Student: The target is a bacterial ABC transporter domain-containing protein: MGLLLEGPAFLADRSGRDNLRLLASIKGLANEDDCLAALRDVGLDPDDRRPYRKYSLGMKQRLGIAGALFERPSLLLLDEPTNALDADGVEMLKRLVRREQRRGATIVLACHAADILRELSHEVYHIAEGRIDGHEELRQP

The starting binder is an antibody Fv, numbered sequentially along each chain: VH: QVQLQQSGAELVKPGASVKLSCKASGYPFTIHSMQWVKQRPGQGLEWIGEIYPIVDDTNYNQKFKGKATLTVDTSSSTAYMQLSSLTSEDSAVYYCANGNAGFNYWGQGTTLTVSS VL: DVVMTQTPLSLPVSLGDQASISCRSSQSIQESNGFSLLHWYLQKPGQSPKLLIYKTSNRASGVPDRFSGSGSGTDFTLKISRVEAEDLGVYFCSQITEESTTFGGGTKLEIK

Here is the predicted structure of the unmutated complex.
Amino acid sequence: MGLLLEGPAFLADRSGRDNLRLLASIKGLANEDDCLAALRDVGLDPDDRRPYRKYSLGMKQRLGIAGALFERPSLLLLDEPTNALDADGVEMLKRLVRREQRRGATIVLACHAADILRELSHEVYHIAEGRIDGHEELRQP
Amino acid sequence: QVQLQQSGAELVKPGASVKLSCKASGYPFTIHSMQWVKQRPGQGLEWIGEIYPIVDDTNYNQKFKGKATLTVDTSSSTAYMQLSSLTSEDSAVYYCANGNAGFNYWGQGTTLTVSS
Amino acid sequence: DVVMTQTPLSLPVSLGDQASISCRSSQSIQESNGFSLLHWYLQKPGQSPKLLIYKTSNRASGVPDRFSGSGSGTDFTLKISRVEAEDLGVYFCSQITEESTTFGGGTKLEIK
């Protein structure tokens, strides 16, 4: 699952590239080329050595989007993904969302996230209950 | 289970406009794109365009810009395609399809006949 | 735009034969991550198209293992190891890029 949530997600003293490398080392799902491509996809310079703490809010948001996408997850949850983005950043985000849906990812945006997550969880839990053991359904709103 | 239910056959005169509908059920409407495809009798499949409800964005085949207009009503989980300035070349079966790593689910098709 | 050229246009077979259908793109459709968004569909008479193979080689749910897809770059192939009566119809390939979706012209699989 790829997540873009409010709050710090990256090491303040490391570059965007080094932060993505660290995340990739945890699961081993992305290589160096994936990190570089993700930075370019969000309009960040992969060779920018500045630490994350020196990024503008827009750059921090772009790195968050790269971090959510670069491991090619089947499910993406993006909380307020347009925050701090200018018009070019919003168009970049729309292009990336379309690309991820074309490859078969499920994407949930913040303005509908709670309702969509509840619906998906209800369907998955109902199928498991009907096949496995009768766990309580997620039917209370 | 995913279903795409299209509106019924249309018989229209040249120069008119028509609005075709595609109602989706069995999945959260915004998690997939909606795709539109034309098929004339004895011919192959021709992509018209797509709409991404999640970001309210459209992309058209250049050939259909100015001919087709794609919209959605998320509250009813329905996609629409309006075709304008109809000619006999617009007579075809029109499909909607759910876009998710290929076109996984297709509507039954709507036959449009443009005849004087 | 990417042009998809599909051959043959008509493929007459006997039941139990192996069938092979080719789809060629005018330029590479491989994404930077190595995947090609090249899909195959079957349309039976009077029916909507149905997805058979997605992303070059992945079978859609419920598609028998006698169907296989392969290829890279510009050249892609759909194979049916043993044709059955339910396999008859028109086969289409498609590609998806950021700009457009393009279908091949179709291959009619029919009995000799």

How does it sit?

Tutor: Every structure and binding effect here is computed, not measured. The Fv sits over a target helix rich in arginine. VH I54 rests on target V97, I107 and L109, and VH V55 on target K94 and V97. VH D57 forms a salt bridge with target R98, while VH T30 and I31 make backbone hydrogen bonds to target Q101. The VL loops meet target R72, R95, R102 and R103.

Student: Take VH Y52F with VL N33Y/T97N. VH Y52 lies against target R98 and Q101, VL N33 against target R72, and VL T97 grazes target R102. What happens?

Tutor: The modelled interface improves, and this mutant becomes the incumbent. VH F52 adds packing against target R102, while VL Y33 reaches target D34 and hydrogen-bonds to target R72. The pose shifts, giving target R102 a salt bridge with VH E50 and a backbone hydrogen bond from VL E98. Aromatic rings plausibly suit these long arginines, but no single change can take the credit.

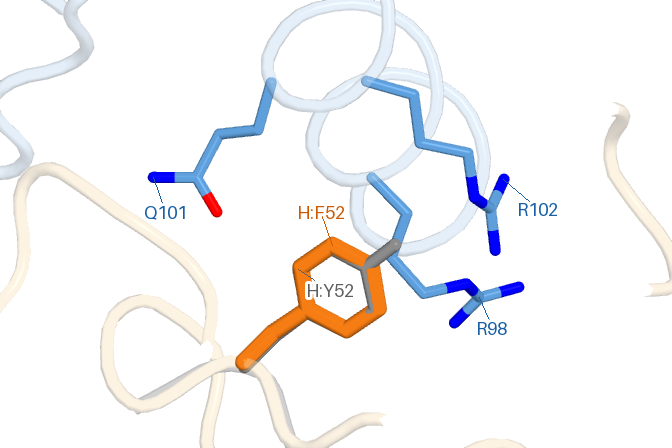
VH Y52F is shown by target R98, Q101 and R102, with the old side chain gray, the new one orange and target residues blue. The close-ups each come from a single predicted structure, whose polar contacts are dashed; the text goes by what most predictions agree on, which may be fewer bonds.

Student: What about VH P28Q/N100T with VL L37E? VH P28 has no stable contact, VH N100 brushes target Q101, R102 and G104, and VL L37 leans on target R102.

Tutor: Predicted binding is much weaker, with no reliable pose to inspect. Glutamate near arginine sounds attractive, but losing leucine's nonpolar packing may cost more. Either VH change could also be responsible.

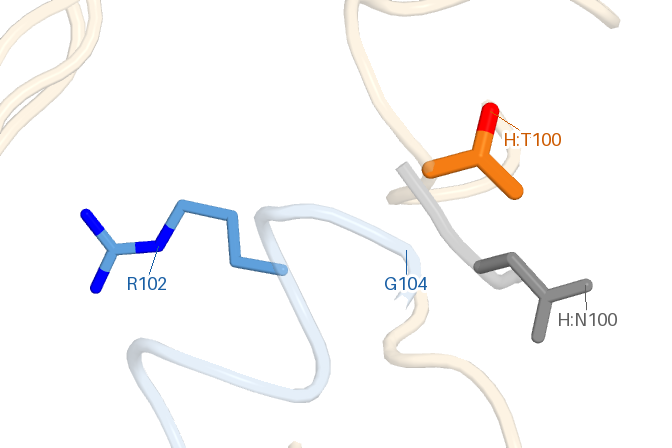
VH N100T is shown by target R102 and G104.

Student: And VH I31L/I54K with VL I96L? VH I31 contacts target Q101 and T106, VH I54 covers target V97, I107 and L109, and VL I96 meets target R102.

Tutor: By the model, this mutant is far less likely to bind, and its placement is uncertain. I suspect the lysine, since burying a charge against a hydrophobic patch is costly, though it isn't tested alone.

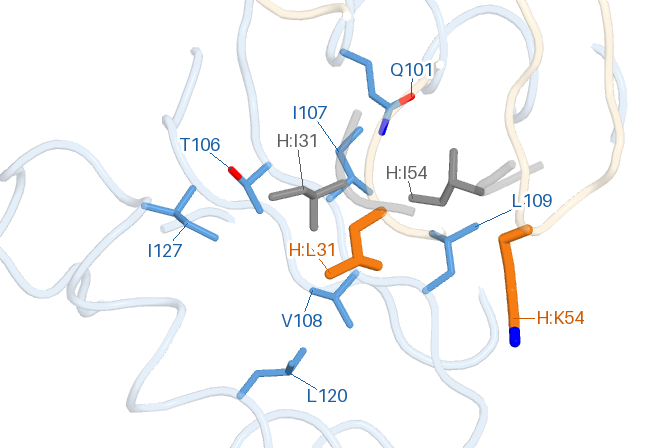
VH I31L/I54K is laid onto the incumbent's pose near target Q101, T106, I107 and L109.

Student: How does VH D57E with VL I96V fare? The aspartate pairs with target R98, and the isoleucine rests against target R102.

Tutor: Predicted binding is stronger, so both changes carry forward. VH E57 bridges to target K94 as well as R98, despite nearing the target's acidic E91. VL V96 keeps its packing, though VL Y33 and E98 lose their hydrogen bonds. Glutamate's extra reach is a likely benefit, but the valine may contribute.

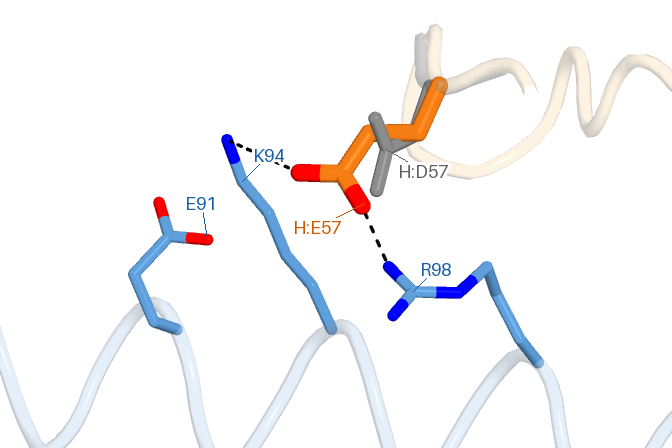
VH D57E is shown by target E91, K94 and R98.

Student: VH S33 only skims target Q101. What does VH S33E do?

Tutor: The modelled interface deteriorates sharply, leaving no dependable pose. There may be too little room for a larger, charged side chain, even with arginines nearby.

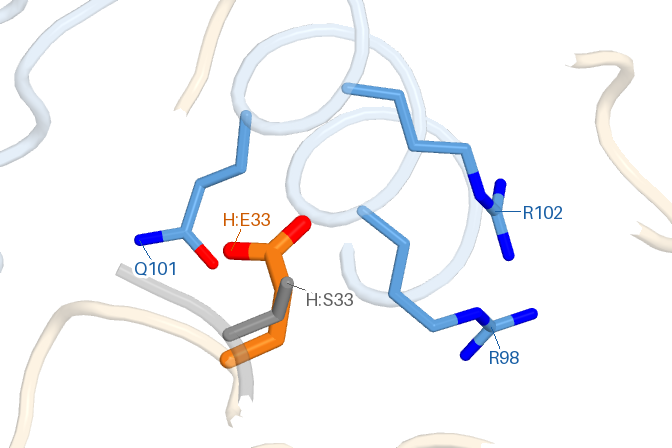
VH S33E is laid onto the incumbent's pose near target R98, Q101 and R102.

Student: And VH A101E? The alanine lightly touches target R102, R103 and G104.

Tutor: It gives weaker predicted binding. The glutamate lies against target G104 without forming a salt bridge, and VL Y33 loses target A37. Probably the acid sheds water without gaining a charged partner.

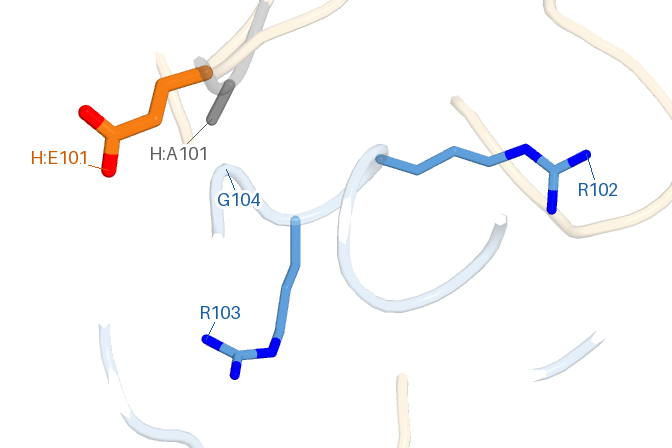
VH A101E is shown by target R102, R103 and G104.

Student: Consider VH F52S/A101L with VL F35Y. VH F52 covers target R98, Q101 and R102, VH A101 has those light contacts, and VL F35 meets target R72 and R103.

Tutor: Binding becomes much less likely by the model, and no trustworthy pose emerges. Serine cannot supply the ring's broad packing surface, which may explain it, but the changes are confounded.

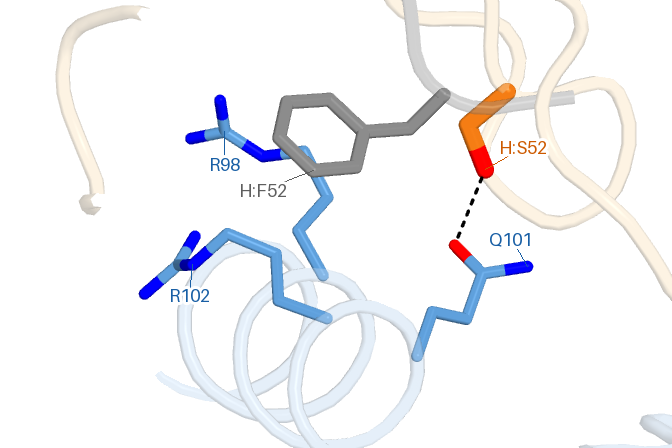
VH F52S is shown by target R98, Q101 and R102.

Student: What of VH T30E/H32A/V55Q? VH T30 bonds through its backbone to target Q101, which VH H32 brushes, and VH V55 sits on target K94, V97 and R98.

Tutor: Predicted binding is far weaker, with the pose unresolved. A polar glutamine may suit target V97 poorly, or the other changes may disturb the loop holding target Q101.

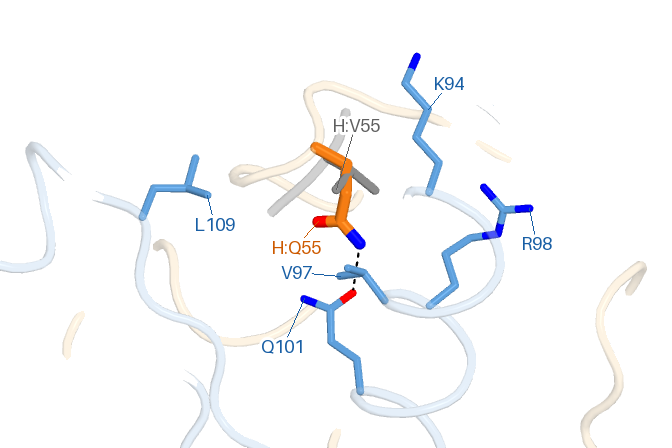
VH V55Q is shown by target K94, V97 and R98.

Student: VL N97 hardly reaches target R102. How about VL N97D?

Tutor: The modelled interface deteriorates greatly. The aspartate still only grazes target R102. Elsewhere, VL Y33 loses target D34 and A37, while VH N100 and VL E98 gain contacts. The charge may unsettle neighbouring loops, but the contacts don't explain so large an effect.

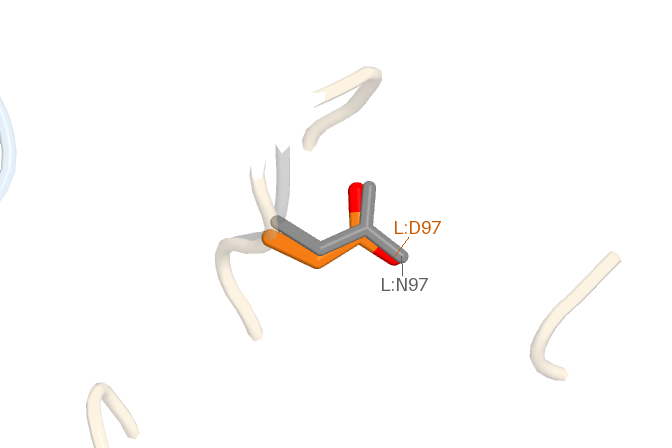
VL N97D is shown, with no target residue close enough to draw.

Student: And VL E98D, where the glutamate packs and forms a salt bridge with target R95?

Tutor: This mutant is less likely to bind, by the model. VL D98 leaves target R95 for a salt bridge and backbone hydrogen bond with target R102. That arginine already has VH E50 as a partner, so reaching target R95 seems more useful.

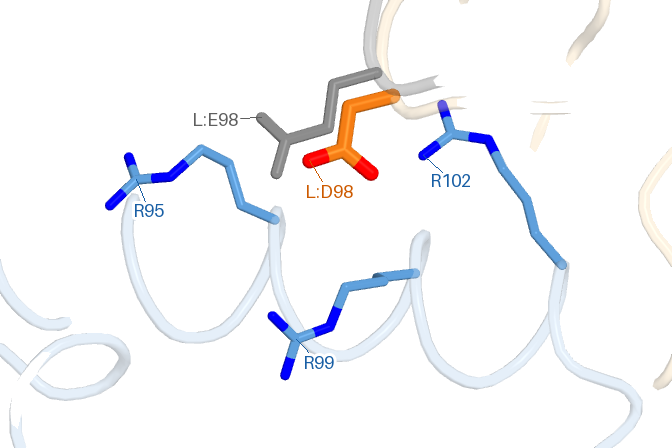
VL E98D is shown by target R95, R99 and R102.

Student: Take VH I31Q/V55L with VL F35G. VH I31 contacts target Q101 and T106, VH V55 target K94, V97 and R98, and VL F35 target R72 and R103.

Tutor: Predicted binding weakens. Both new VH residues keep those partners, but VL G35 has no lasting contact, and VH I54 loses target V97. Removing the ring or crowding the hydrophobic patch could each be responsible.

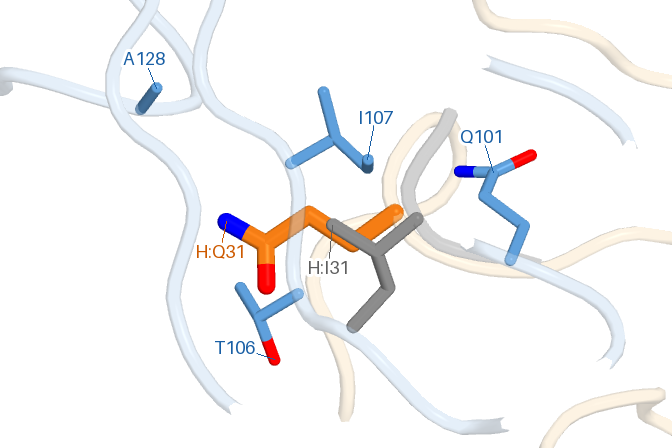
VH I31Q is shown by target Q101, T106 and I107.

Student: From those same VH contacts, what does VH I31W/V55L do?

Tutor: The modelled interface deteriorates. VH W31 retains the old contacts, but VH L55 loses target R98, and VH I54 again loses target V97. Both mutants share VH V55L, suggesting, without proving, that leucine displaces its neighbour.

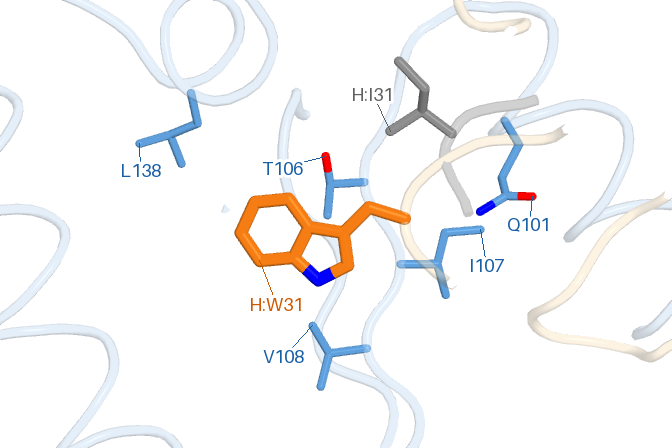
VH I31W is shown by target Q101, T106 and I107.

Student: VL L37 rests against target R102. What about VL L37W?

Tutor: The model makes binding far less likely and offers no convincing pose. Tryptophan is probably too bulky here. The earlier glutamate mutant is also consistent with a preference for a modest nonpolar side chain.

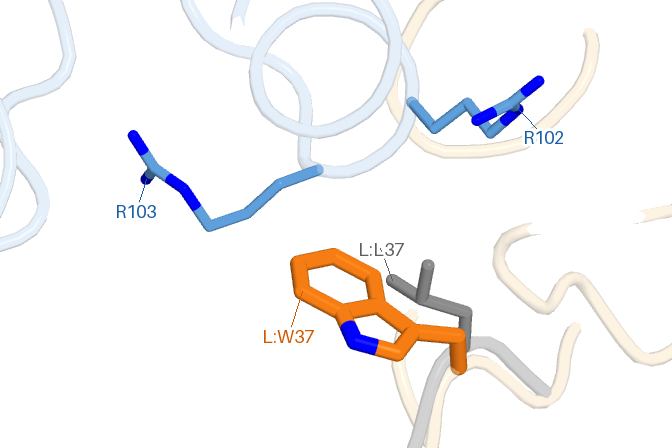
VL L37W is laid onto the incumbent's pose near target R102 and R103.

Student: And VH F52Y/A101P with VL Y33N? VH F52 covers target R98, Q101 and R102, VH A101 skims target R102 through G104, and VL Y33 meets target D34, A37 and R72.

Tutor: Predicted binding is much weaker, and the new contacts are uncertain. Restoring two starting residues probably sacrifices packing, and proline may distort its loop.

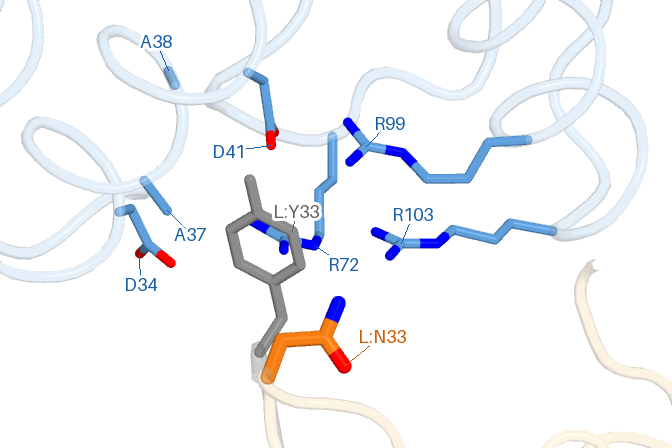
VL Y33N is shown by target D34, A37 and R72.

Student: What does VL F35Y do alone? The phenylalanine lies against target R72 and R103.

Tutor: The modelled interface improves, making this the incumbent. VL Y35 keeps both contacts. VL Y33 gains packing against target F70 and a hydrogen bond to the backbone of target A38, while VH N100 settles against target G104. The hydroxyl seems to help indirectly, which points to the VH changes as the problem in the earlier mutant containing VL F35Y.

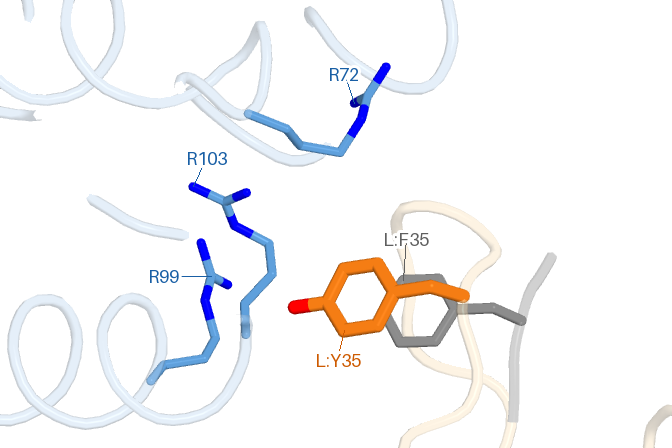
VL F35Y is shown by target R72, R99 and R103.

Student: How about VH F52Y/E57D with VL Y35F? VH F52 covers target R98, Q101 and R102, VH E57 bridges target K94 and R98, and VL Y35 meets target R72 and R103.

Tutor: Predicted binding is far weaker. VH Y52 trades packing against target R102 for a hydrogen bond, VH D57 loses the salt bridge to target K94, and VL F35 loses target R72. VL Y33 also gives up target A38 and F70. The new bond apparently cannot offset these combined losses.

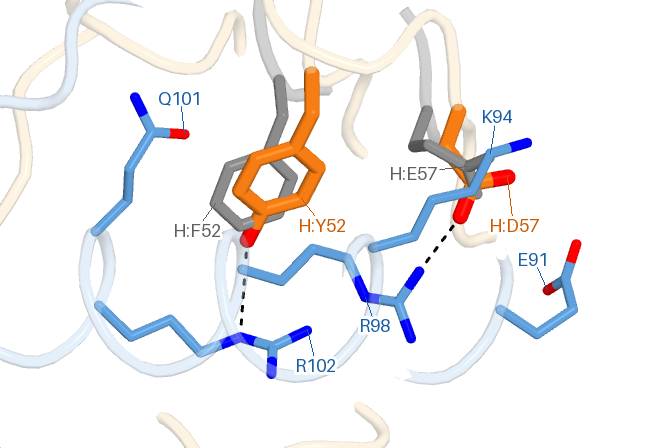
VH F52Y/E57D is shown by target E91, K94, R98, Q101 and R102.

Student: Which design is best overall?

Tutor: The incumbent, carrying VH Y52F/D57E and VL N33Y/F35Y/I96V/T97N, has much stronger predicted binding than the start. Its sequence is: VH: QVQLQQSGAELVKPGASVKLSCKASGYPFTIHSMQWVKQRPGQGLEWIGEIFPIVDETNYNQKFKGKATLTVDTSSSTAYMQLSSLTSEDSAVYYCANGNAGFNYWGQGTTLTVSS VL: DVVMTQTPLSLPVSLGDQASISCRSSQSIQESYGYSLLHWYLQKPGQSPKLLIYKTSNRASGVPDRFSGSGSGTDFTLKISRVEAEDLGVYFCSQVNEESTTFGGGTKLEIK

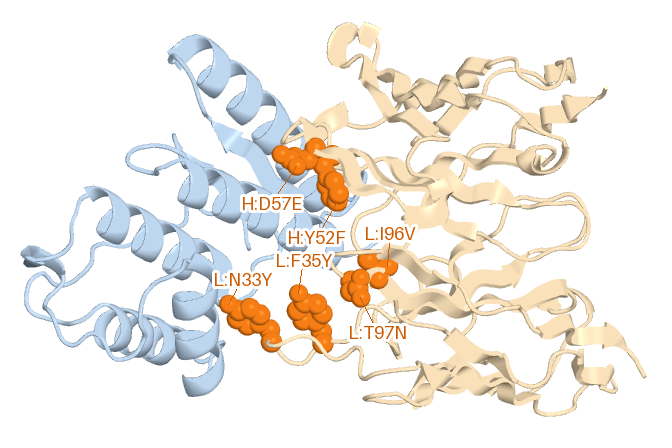
The final complex has the target pale blue, the binder pale orange and side chains that differ from the start as orange spheres.

Student: So what does this target want from a binder?

Tutor: The predictions favor aromatic rings against its arginines: phenylalanine at VH 52 over target R98 and R102, and tyrosines at VL 33 and 35 around target R72. They favor keeping the branched hydrophobic VH I54 and V55 on the patch around target V97, modest nonpolar residues at VL 37 and 96 against target R102, and the backbone bonds from VH T30 and I31 to target Q101.

Acids are favored where they reach a suitable partner: VH E57 to target K94 and R98, VH E50 to target R102, and VL E98 to target R95. The predictions argue against adding acids at VH 33, VH 101 or VL 97, shortening VL E98, or putting tryptophan at VL 37. Even on this basic surface, negative charge appears to help only where it fits.